# Reshaping a nanobody against a CGNR zinc finger protein

The target, a zinc finger CGNR domain-containing protein from Actinoplanes: MVWHAGRVELDQHWLSYVHDAFALANAVGPAFAHGKPHLSSPGEAAAVAVPRLPVLTDADARTLDDTGRELWQILRDVAADNAAAAADPVGGGAAAAERLNVLMGRVDARPRMVRNGAAGHWHLHFRSAAGGEGMRWSANLAVAAGMLLGSGDFVRVKGCQAARCERVFLDGTRNRSQQFCSTRCQDRVKASAHRERRRAETGAAS

The starting binder, a 113-residue nanobody: DVQLVESGGGLVQPGGSLRLSCAASESISNFQLMAWYRQGPGEQRELVAVIFGEVITSYADSVKGRFTISRDNAKNMVYLLMSNLRPEDTAVYYCNRGMMEPWGQGTQVTVSS

The predicted pose of the binder on its target:
Amino acid sequence: MVWHAGRVELDQHWLSYVHDAFALANAVGPAFAHGKPHLSSPGEAAAVAVPRLPVLTDADARTLDDTGRELWQILRDVAADNAAAAADPVGGGAAAAERLNVLMGRVDARPRMVRNGAAGHWHLHFRSAAGGEGMRWSANLAVAAGMLLGSGDFVRVKGCQAARCERVFLDGTRNRSQQFCSTRCQDRVKASAHRERRRAETGAAS
Amino acid sequence: DVQLVESGGGLVQPGGSLRLSCAASESISNFQLMAWYRQGPGEQRELVAVIFGEVITSYADSVKGRFTISRDNAKNMVYLLMSNLRPEDTAVYYCNRGMMEPWGQGTQVTVSS
């Protein structure tokens, strides 16, 4: 019997942070994206990818870049395990989980009981108490990745199947049938396939 | 920049229903995450519903069971179906793709007894 109790449920804020974690990871991690070499400048890629970030110091920007690279490697490993169709429901996450534990320690992701507004409800947040906005955001995004990996949705973490694209994505389709990180890569693959058919037709005629 | 146009708000009695719509200037299939936010008088903008892809949804506790977010990528639309409305739901409602500028003008929902 496999235990189903204890899976993390993502509330709306954590699902939004999961989106931001993928955005940051893809901004700084891939060497190739959308069929091209992927160049990122420290801090600039994070600011474009996660526009709600405040203006960052250089130290904060470096922290977020490091976090993004670690998150990308973690998500990439999970995606590879998922693609290998491993039968072990936990085996695909062991190395990724440990790497994520190290990251959360490094960015000082501390649990805190907090209250929102007039509602007065206590809830648990995971936020750095130390440092600038880079540490605080890194903590939020690392914990969000952990919540995703601890949820039933970890199986939806995939790598883009398009040539020269190392982006990771969360497959939100009904049948978990998404193959590409974006419509841009889907269209790029369609255009390439169309050109190959035309070459085959022309070559057969000559 | 993506332009967002919210519509479907209005004045409704408690217990009533409304369906909010959001039209985007670009194909929303380009955006994995779409969300609805609301801002009540004197309050900060609050995230109330999120849809990631087709099927991954999440809601604020205050609206869970009463509100439904959906998207129709073919029609380039995002929806918020609101039922069993309460005075506390009175706010300007905005759609967005993750707190990104520019915001639309929003649509006013007023629930009054």

All structures and binding outcomes here are computed predictions, with no measurements behind them. Residues are numbered sequentially along each chain, not by an antibody scheme.

## The site

The nanobody sits against a target helix bearing Gln12, His13, Leu15, Ser16 and His19, which it covers with its own Leu33, Leu47, Val50 and Phe52. Its second binding loop, CDR2, also reaches a neighboring segment: binder Glu54 and Val55 pair backbone to backbone with target Gly172, while binder Ile56 nestles among target Leu15, Arg156, Leu170 and Gly172.

Each mutant is made from, and compared with, the best design so far, initially the starting nanobody.

## L33R+S58R

With L33R+S58R, predicted binding deteriorates sharply. Binder Leu33 originally rests on target Ser16 and His19, and binder Ser58 hydrogen-bonds to the backbone of target Leu10 and Gln12. The mutant has no reliable bound structure, but long, charged arginines plausibly crowd these spots. Neither is kept.

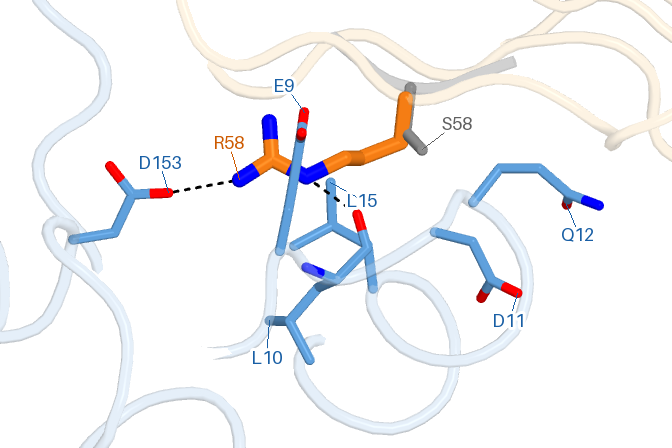
S58R near target Leu10, Asp11 and Gln12, with the old side chain gray, the new one orange and target residues blue. In every panel, a dashed line is a polar contact in that particular model; a bond that most other predictions lack is treated as absent in the text.

## V55W+S58T

In the V55W+S58T mutant, modelled recognition of the target is poorer, so the starting design stays. Binder Trp55 preserves valine's contacts with target Gly172 and Arg174. Binder Thr58 keeps the hydrogen bond to target Gln12 but loses the one to Leu10. Binder Glu54 also lets go of target Thr173 and Arg174, suggesting that the added bulk unsettles CDR2.

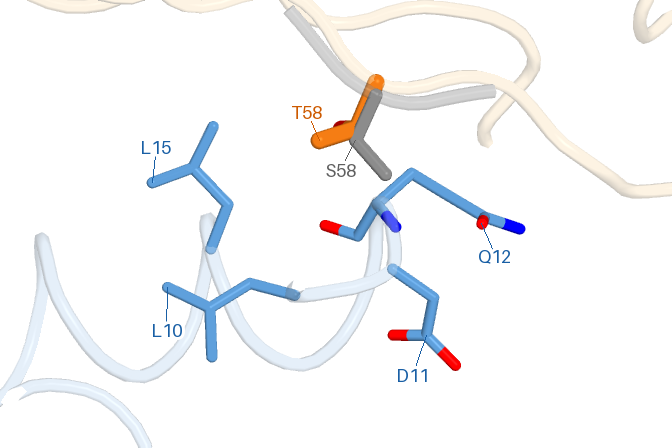
S58T beside target Leu10, Asp11, Gln12 and Leu15.

## V55I+Y59W

With V55I+Y59W in place, the binder is expected to bind far worse, and the pair is dropped. Binder Val55 normally leans on target Arg174, while binder Tyr59 only grazes target Gln12. Both substitutions look conservative, yet the mutant cannot be placed with confidence. The original contacts do not explain so large a loss.

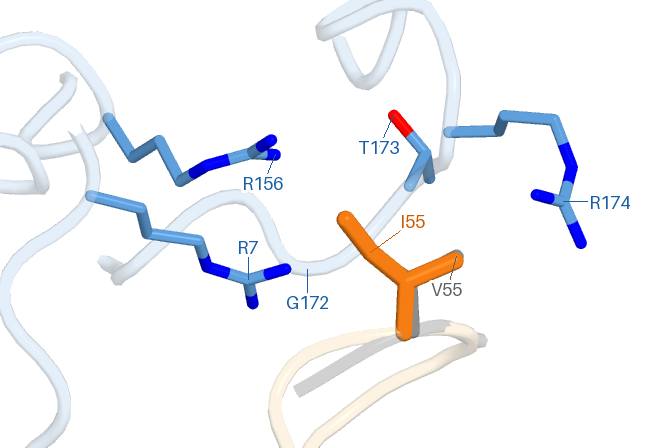
V55I with target Gly172, Thr173 and Arg174.

## L33R+V55A

The L33R+V55A change greatly decreases predicted affinity and is discarded. No dependable complex emerges. Arginine again replaces the leucine lying against the target helix, and alanine shortens the side chain that meets target Arg174. Either could cost packing, although position 33 is now a repeat suspect.

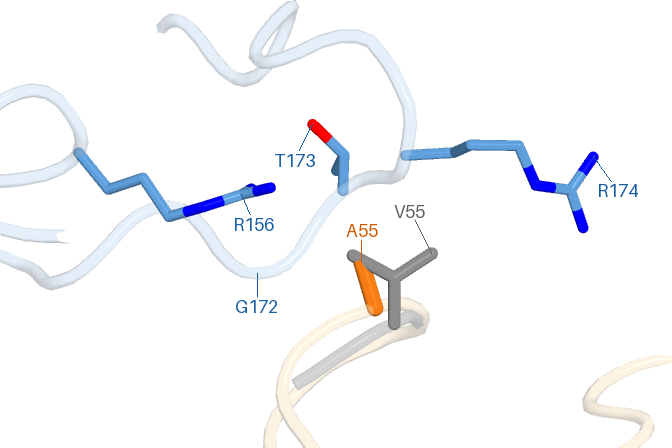
V55A with target Arg156, Gly172, Thr173 and Arg174.

## L33T+M99E

With L33T+M99E, the modelled binder appears to bind much less tightly, so neither substitution survives. Its position on the target becomes uncertain. Threonine is shorter and more polar than leucine and may cover target Ser16 and His19 poorly. Binder Met99 only brushes target Arg52, and offering that arginine an opposite charge does not rescue the pair.

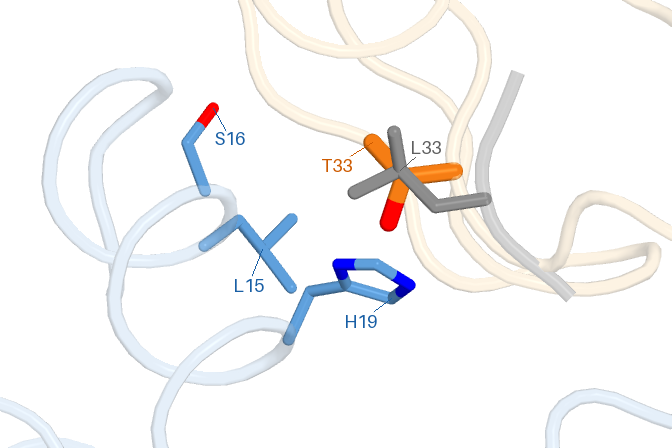
L33T facing target Leu15, Ser16 and His19.

## G53L+E54N

G53L+E54N leaves the nanobody a far weaker binder in the prediction, and is set aside. Binder Gly53 lightly touches target Gly172, and binder Glu54 engages target Gly172, Thr173 and Arg174. The substitutions may distort this turn of CDR2, but there is no trustworthy mutant structure to check.

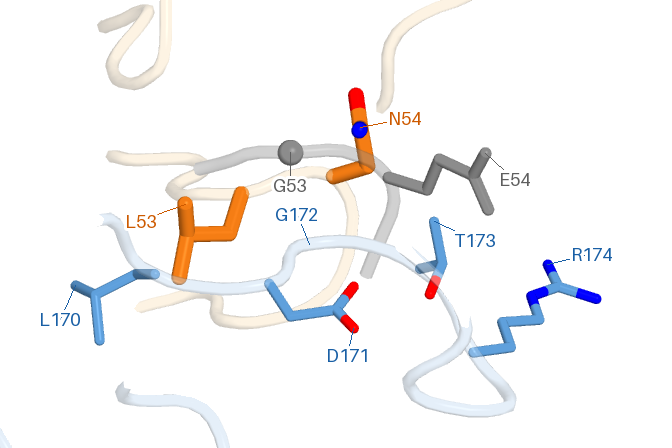
G53L+E54N alongside target Gly172, Thr173 and Arg174.

## Q32G+S58T

For Q32G+S58T, computed binding deteriorates, and the starting design holds. Glycine removes binder Gln32's faint contacts with target Leu170, Gly172 and Gln178. Binder Thr58 now lies against target Trp14 and Leu15, without serine's hydrogen bonds. Binder Asp61 also comes close to target Glu9, where the like charges may repel.

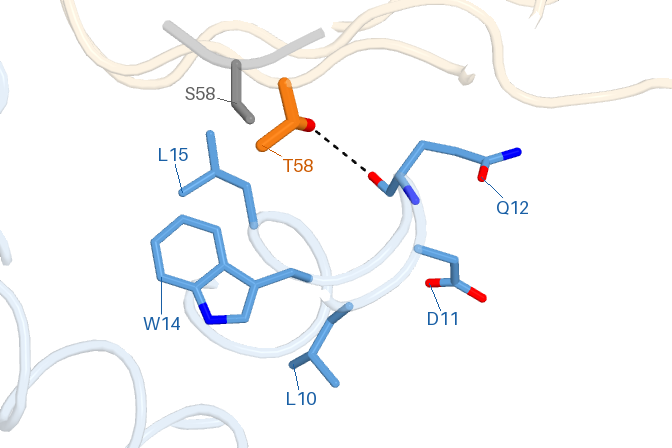
S58T among target Leu10, Gln12, Trp14 and Leu15.

## F52G+R97F

In the F52G+R97F mutant, predicted recognition is far poorer, and the pair is rejected. Glycine deletes the ring that binder Phe52 lays on target Leu15, His19 and Leu170, whereas binder Arg97 only skims target His19. Losing the ring is a plausible cause, though no convincing complex is available to show it.

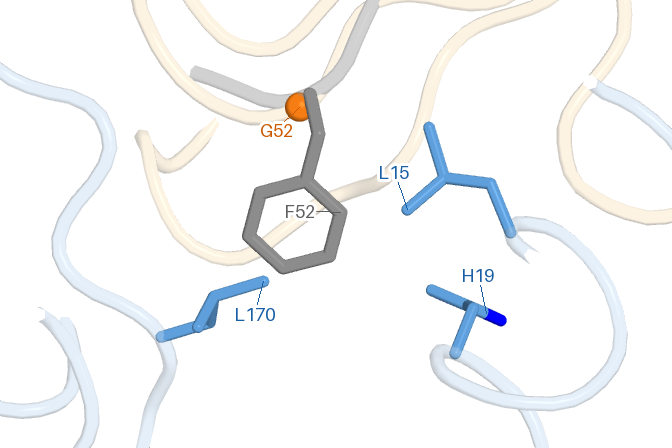
F52G opposite target Leu15, His19 and Leu170.

## G53K+S58A

With G53K+S58A in place, the binder is expected to bind about the same, so the pair is not adopted. Binder Lys53 makes fuller contact with target Gly172 than glycine does. Binder Ala58 gives up serine's hydrogen bonds but fits against target Asp11, Gln12 and Leu15, while the backbones of binder Leu47 and Ala60 gain hydrogen bonds to Gln12. The serine hydroxyl therefore looks replaceable.

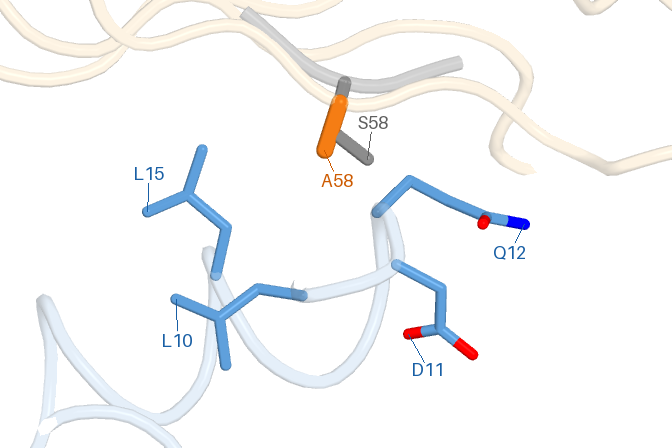
S58A beside target Leu10, Asp11, Gln12 and Leu15.

## S58I+Y59Q

The S58I+Y59Q change steeply decreases computed affinity and goes no further. The mutant finds no well-defined binding position. Binder Tyr59 has little contact to lose, whereas Ser58 sits directly against target Asp11 and Gln12. Arginine, threonine and isoleucine at 58 have all accompanied losses and alanine has not, which suggests limited room.

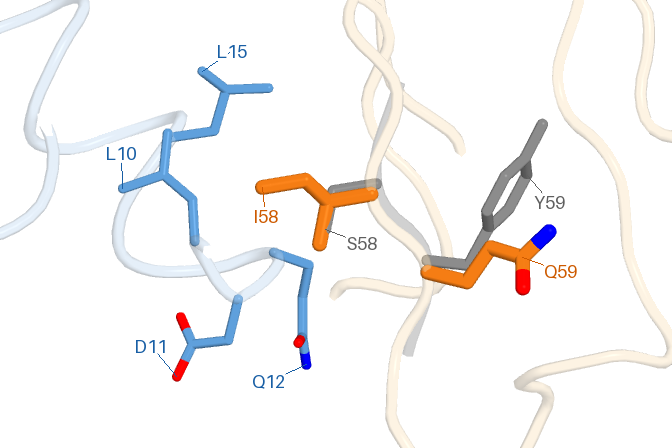
S58I+Y59Q near target Leu10, Asp11, Gln12 and Leu15.

## F31E+G98N

With F31E+G98N, the modelled binder appears to bind more tightly, and becomes the best design so far. Binder Phe31 has no consistent partner, but Glu31 reaches target Ser182. Binder Gly98 merely grazes target Arg52, while Asn98 lies against target His19 and hydrogen-bonds to it, a natural pairing of amide and imidazole.

Together, these gains seem to outweigh the lost contacts of binder Asn30 with target Thr183 and binder Phe52 with target Leu15.

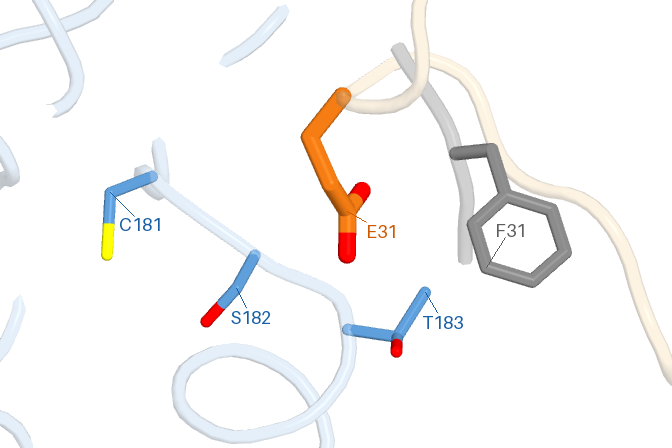
F31E near target Cys181, Ser182 and Thr183, with the old binder laid onto the new pose.

## Y59L+M100R

Y59L+M100R makes the nanobody a stronger predicted binder, and both substitutions join F31E+G98N. Binder Leu59, like tyrosine, hardly touches target Gln12. Binder Arg100 retains methionine's packing against target Pro51 and adds a hydrogen bond to the backbone of target Val48. Arginine's long stem and hydrogen-donating tip suit that double role, though Leu59 may also contribute.

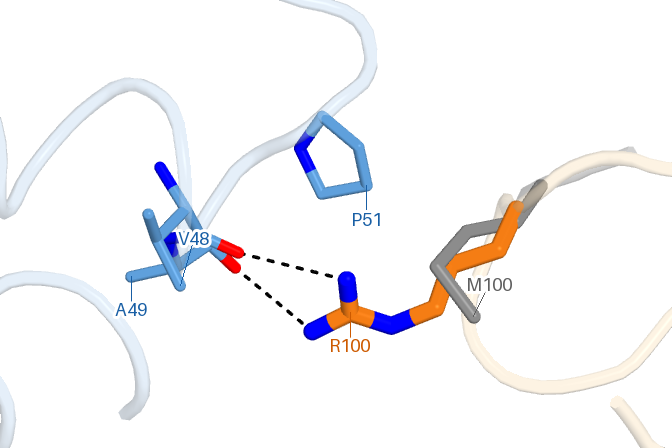
M100R with target Val48, Ala49 and Pro51.

## L33N+I56T

With L33N+I56T, predicted binding falls far below the best design so far, which is retained. No credible bound arrangement is found. Both substitutions make a hydrophobic contact residue polar: binder Leu33 on the target helix, and binder Ile56 against target Leu15 and Leu170. Poorer coverage of that greasy surface is a likely explanation.

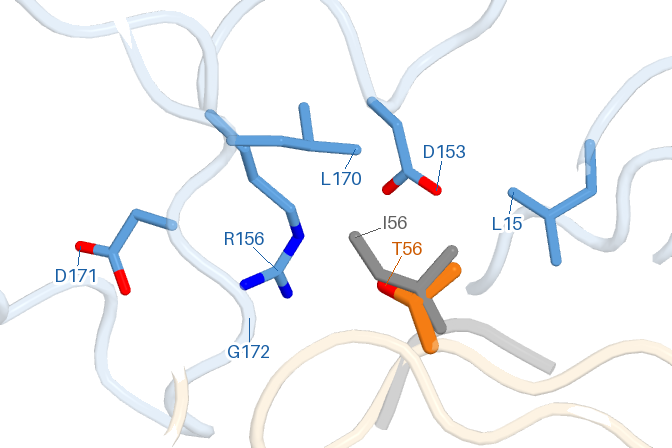
I56T among target Leu15, Arg156, Leu170 and Gly172.

## N30M+L59F

In the N30M+L59F mutant, computed recognition is poorer, so Asn30 and Leu59 stay. Both binder positions are marginal before and after, with 30 near target Gln178 and 59 near target Gln12. The effect may be indirect, since binder Asn98 stops packing against target His19, and binder Leu33 and Met99 leave target Ser16.

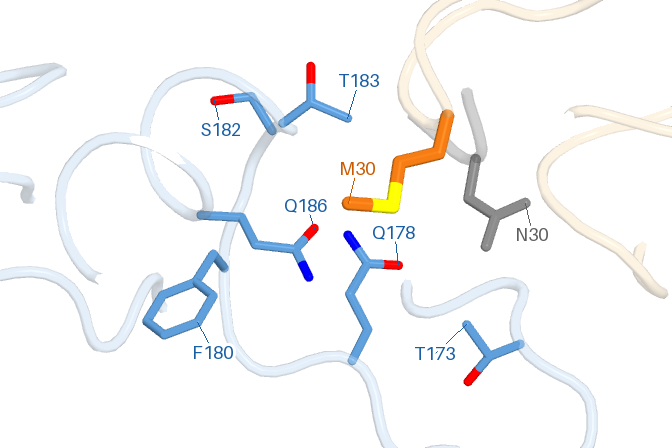
N30M near target Thr173, Gln178 and Thr183.

## E31Y+F52Y

The E31Y+F52Y change decreases predicted affinity and is not kept. Binder Tyr31 extends beyond glutamate's contact with target Ser182 to Gln178, Cys181 and Thr183. Binder Tyr52 keeps its ring on target His19 and Leu170 and adds a hydrogen bond to the Leu170 backbone. Although binder Leu33 loses target Ser16, the interface looks richer overall, so contacts do not readily explain the result.

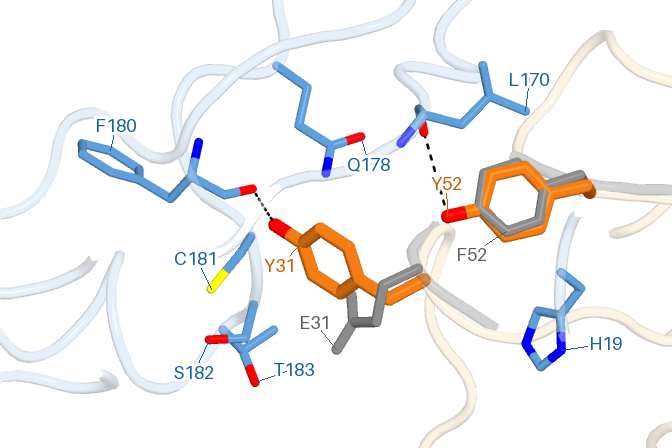
E31Y+F52Y with target His19, Leu170, Gln178 and Ser182.

## S58A+M99G

With S58A+M99G, the modelled binder appears to bind more tightly, and both substitutions are kept. Binder Ala58 stays against target Asp11 and Gln12 without serine's hydrogen bonds. Binder Gly99 gives up methionine's packing against target Ser16 and Arg52, while binder Asn98 gains packing and hydrogen bonds with Ser16. Removing the methionine may let the asparagine settle onto the helix, but neither substitution is tested alone.

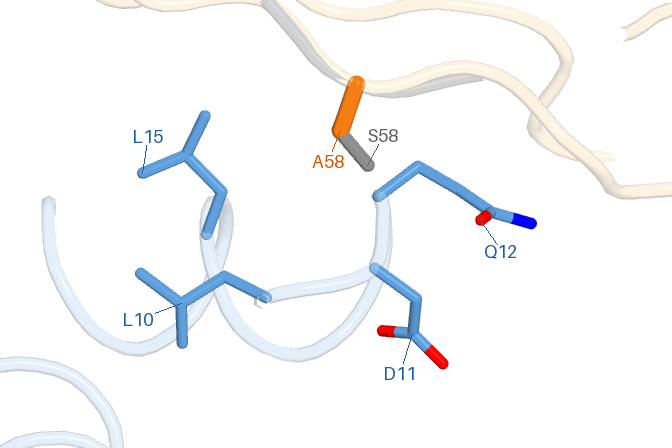
S58A against target Leu10, Asp11, Gln12 and Leu15.

## The resulting design

The best design overall is F31E+S58A+Y59L+G98N+M99G+M100R. It is predicted to bind far better than the start, through a confidently modelled interface.

Its sequence: DVQLVESGGGLVQPGGSLRLSCAASESISNEQLMAWYRQGPGEQRELVAVIFGEVITALADSVKGRFTISRDNAKNMVYLLMSNLRPEDTAVYYCNRNGREPWGQGTQVTVSS

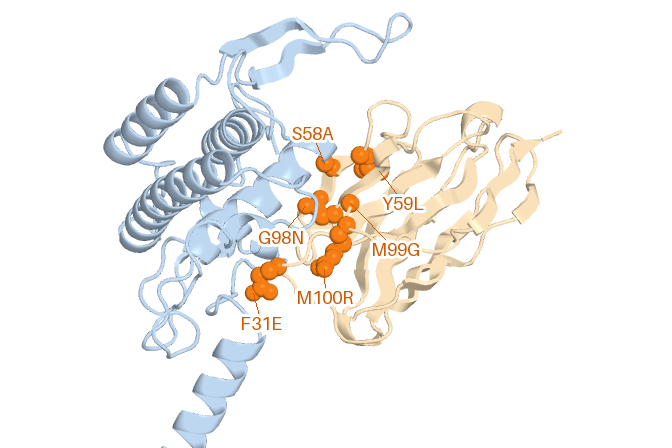
The whole final complex, with the target pale blue, the binder pale orange and side chains that differ from the start as orange spheres.

## What this target wants

The predictions favor a hydrophobic center, with binder Leu33, Leu47, Val50, Phe52 and Ile56 covering the target helix and Leu170. Beside it, they favor keeping binder Glu54 and Val55, whose backbones pair with target Gly172. Binder position 58 seems to need a small side chain, alanine or serine, against target Asp11 and Gln12.

Around that center, the favored contacts come from polar side chains. In the final model, binder Asn98, with glycine next to it, hydrogen-bonds to target Ser16, His19 and Asp20. Binder Glu31 rests on target Ser182, and binder Arg100 on target Pro51, although the hydrogen bond to target Val48 is no longer seen.

The predictions argue against polar or charged replacements for binder Leu33, branched or bulky residues at 58, and stripping hydrophobic bulk from 52 or 56. Extra contacts alone, as with tyrosines at 31 and 52, are no guarantee of a gain. Because every mutant changes two residues, these preferences for individual positions remain inferences.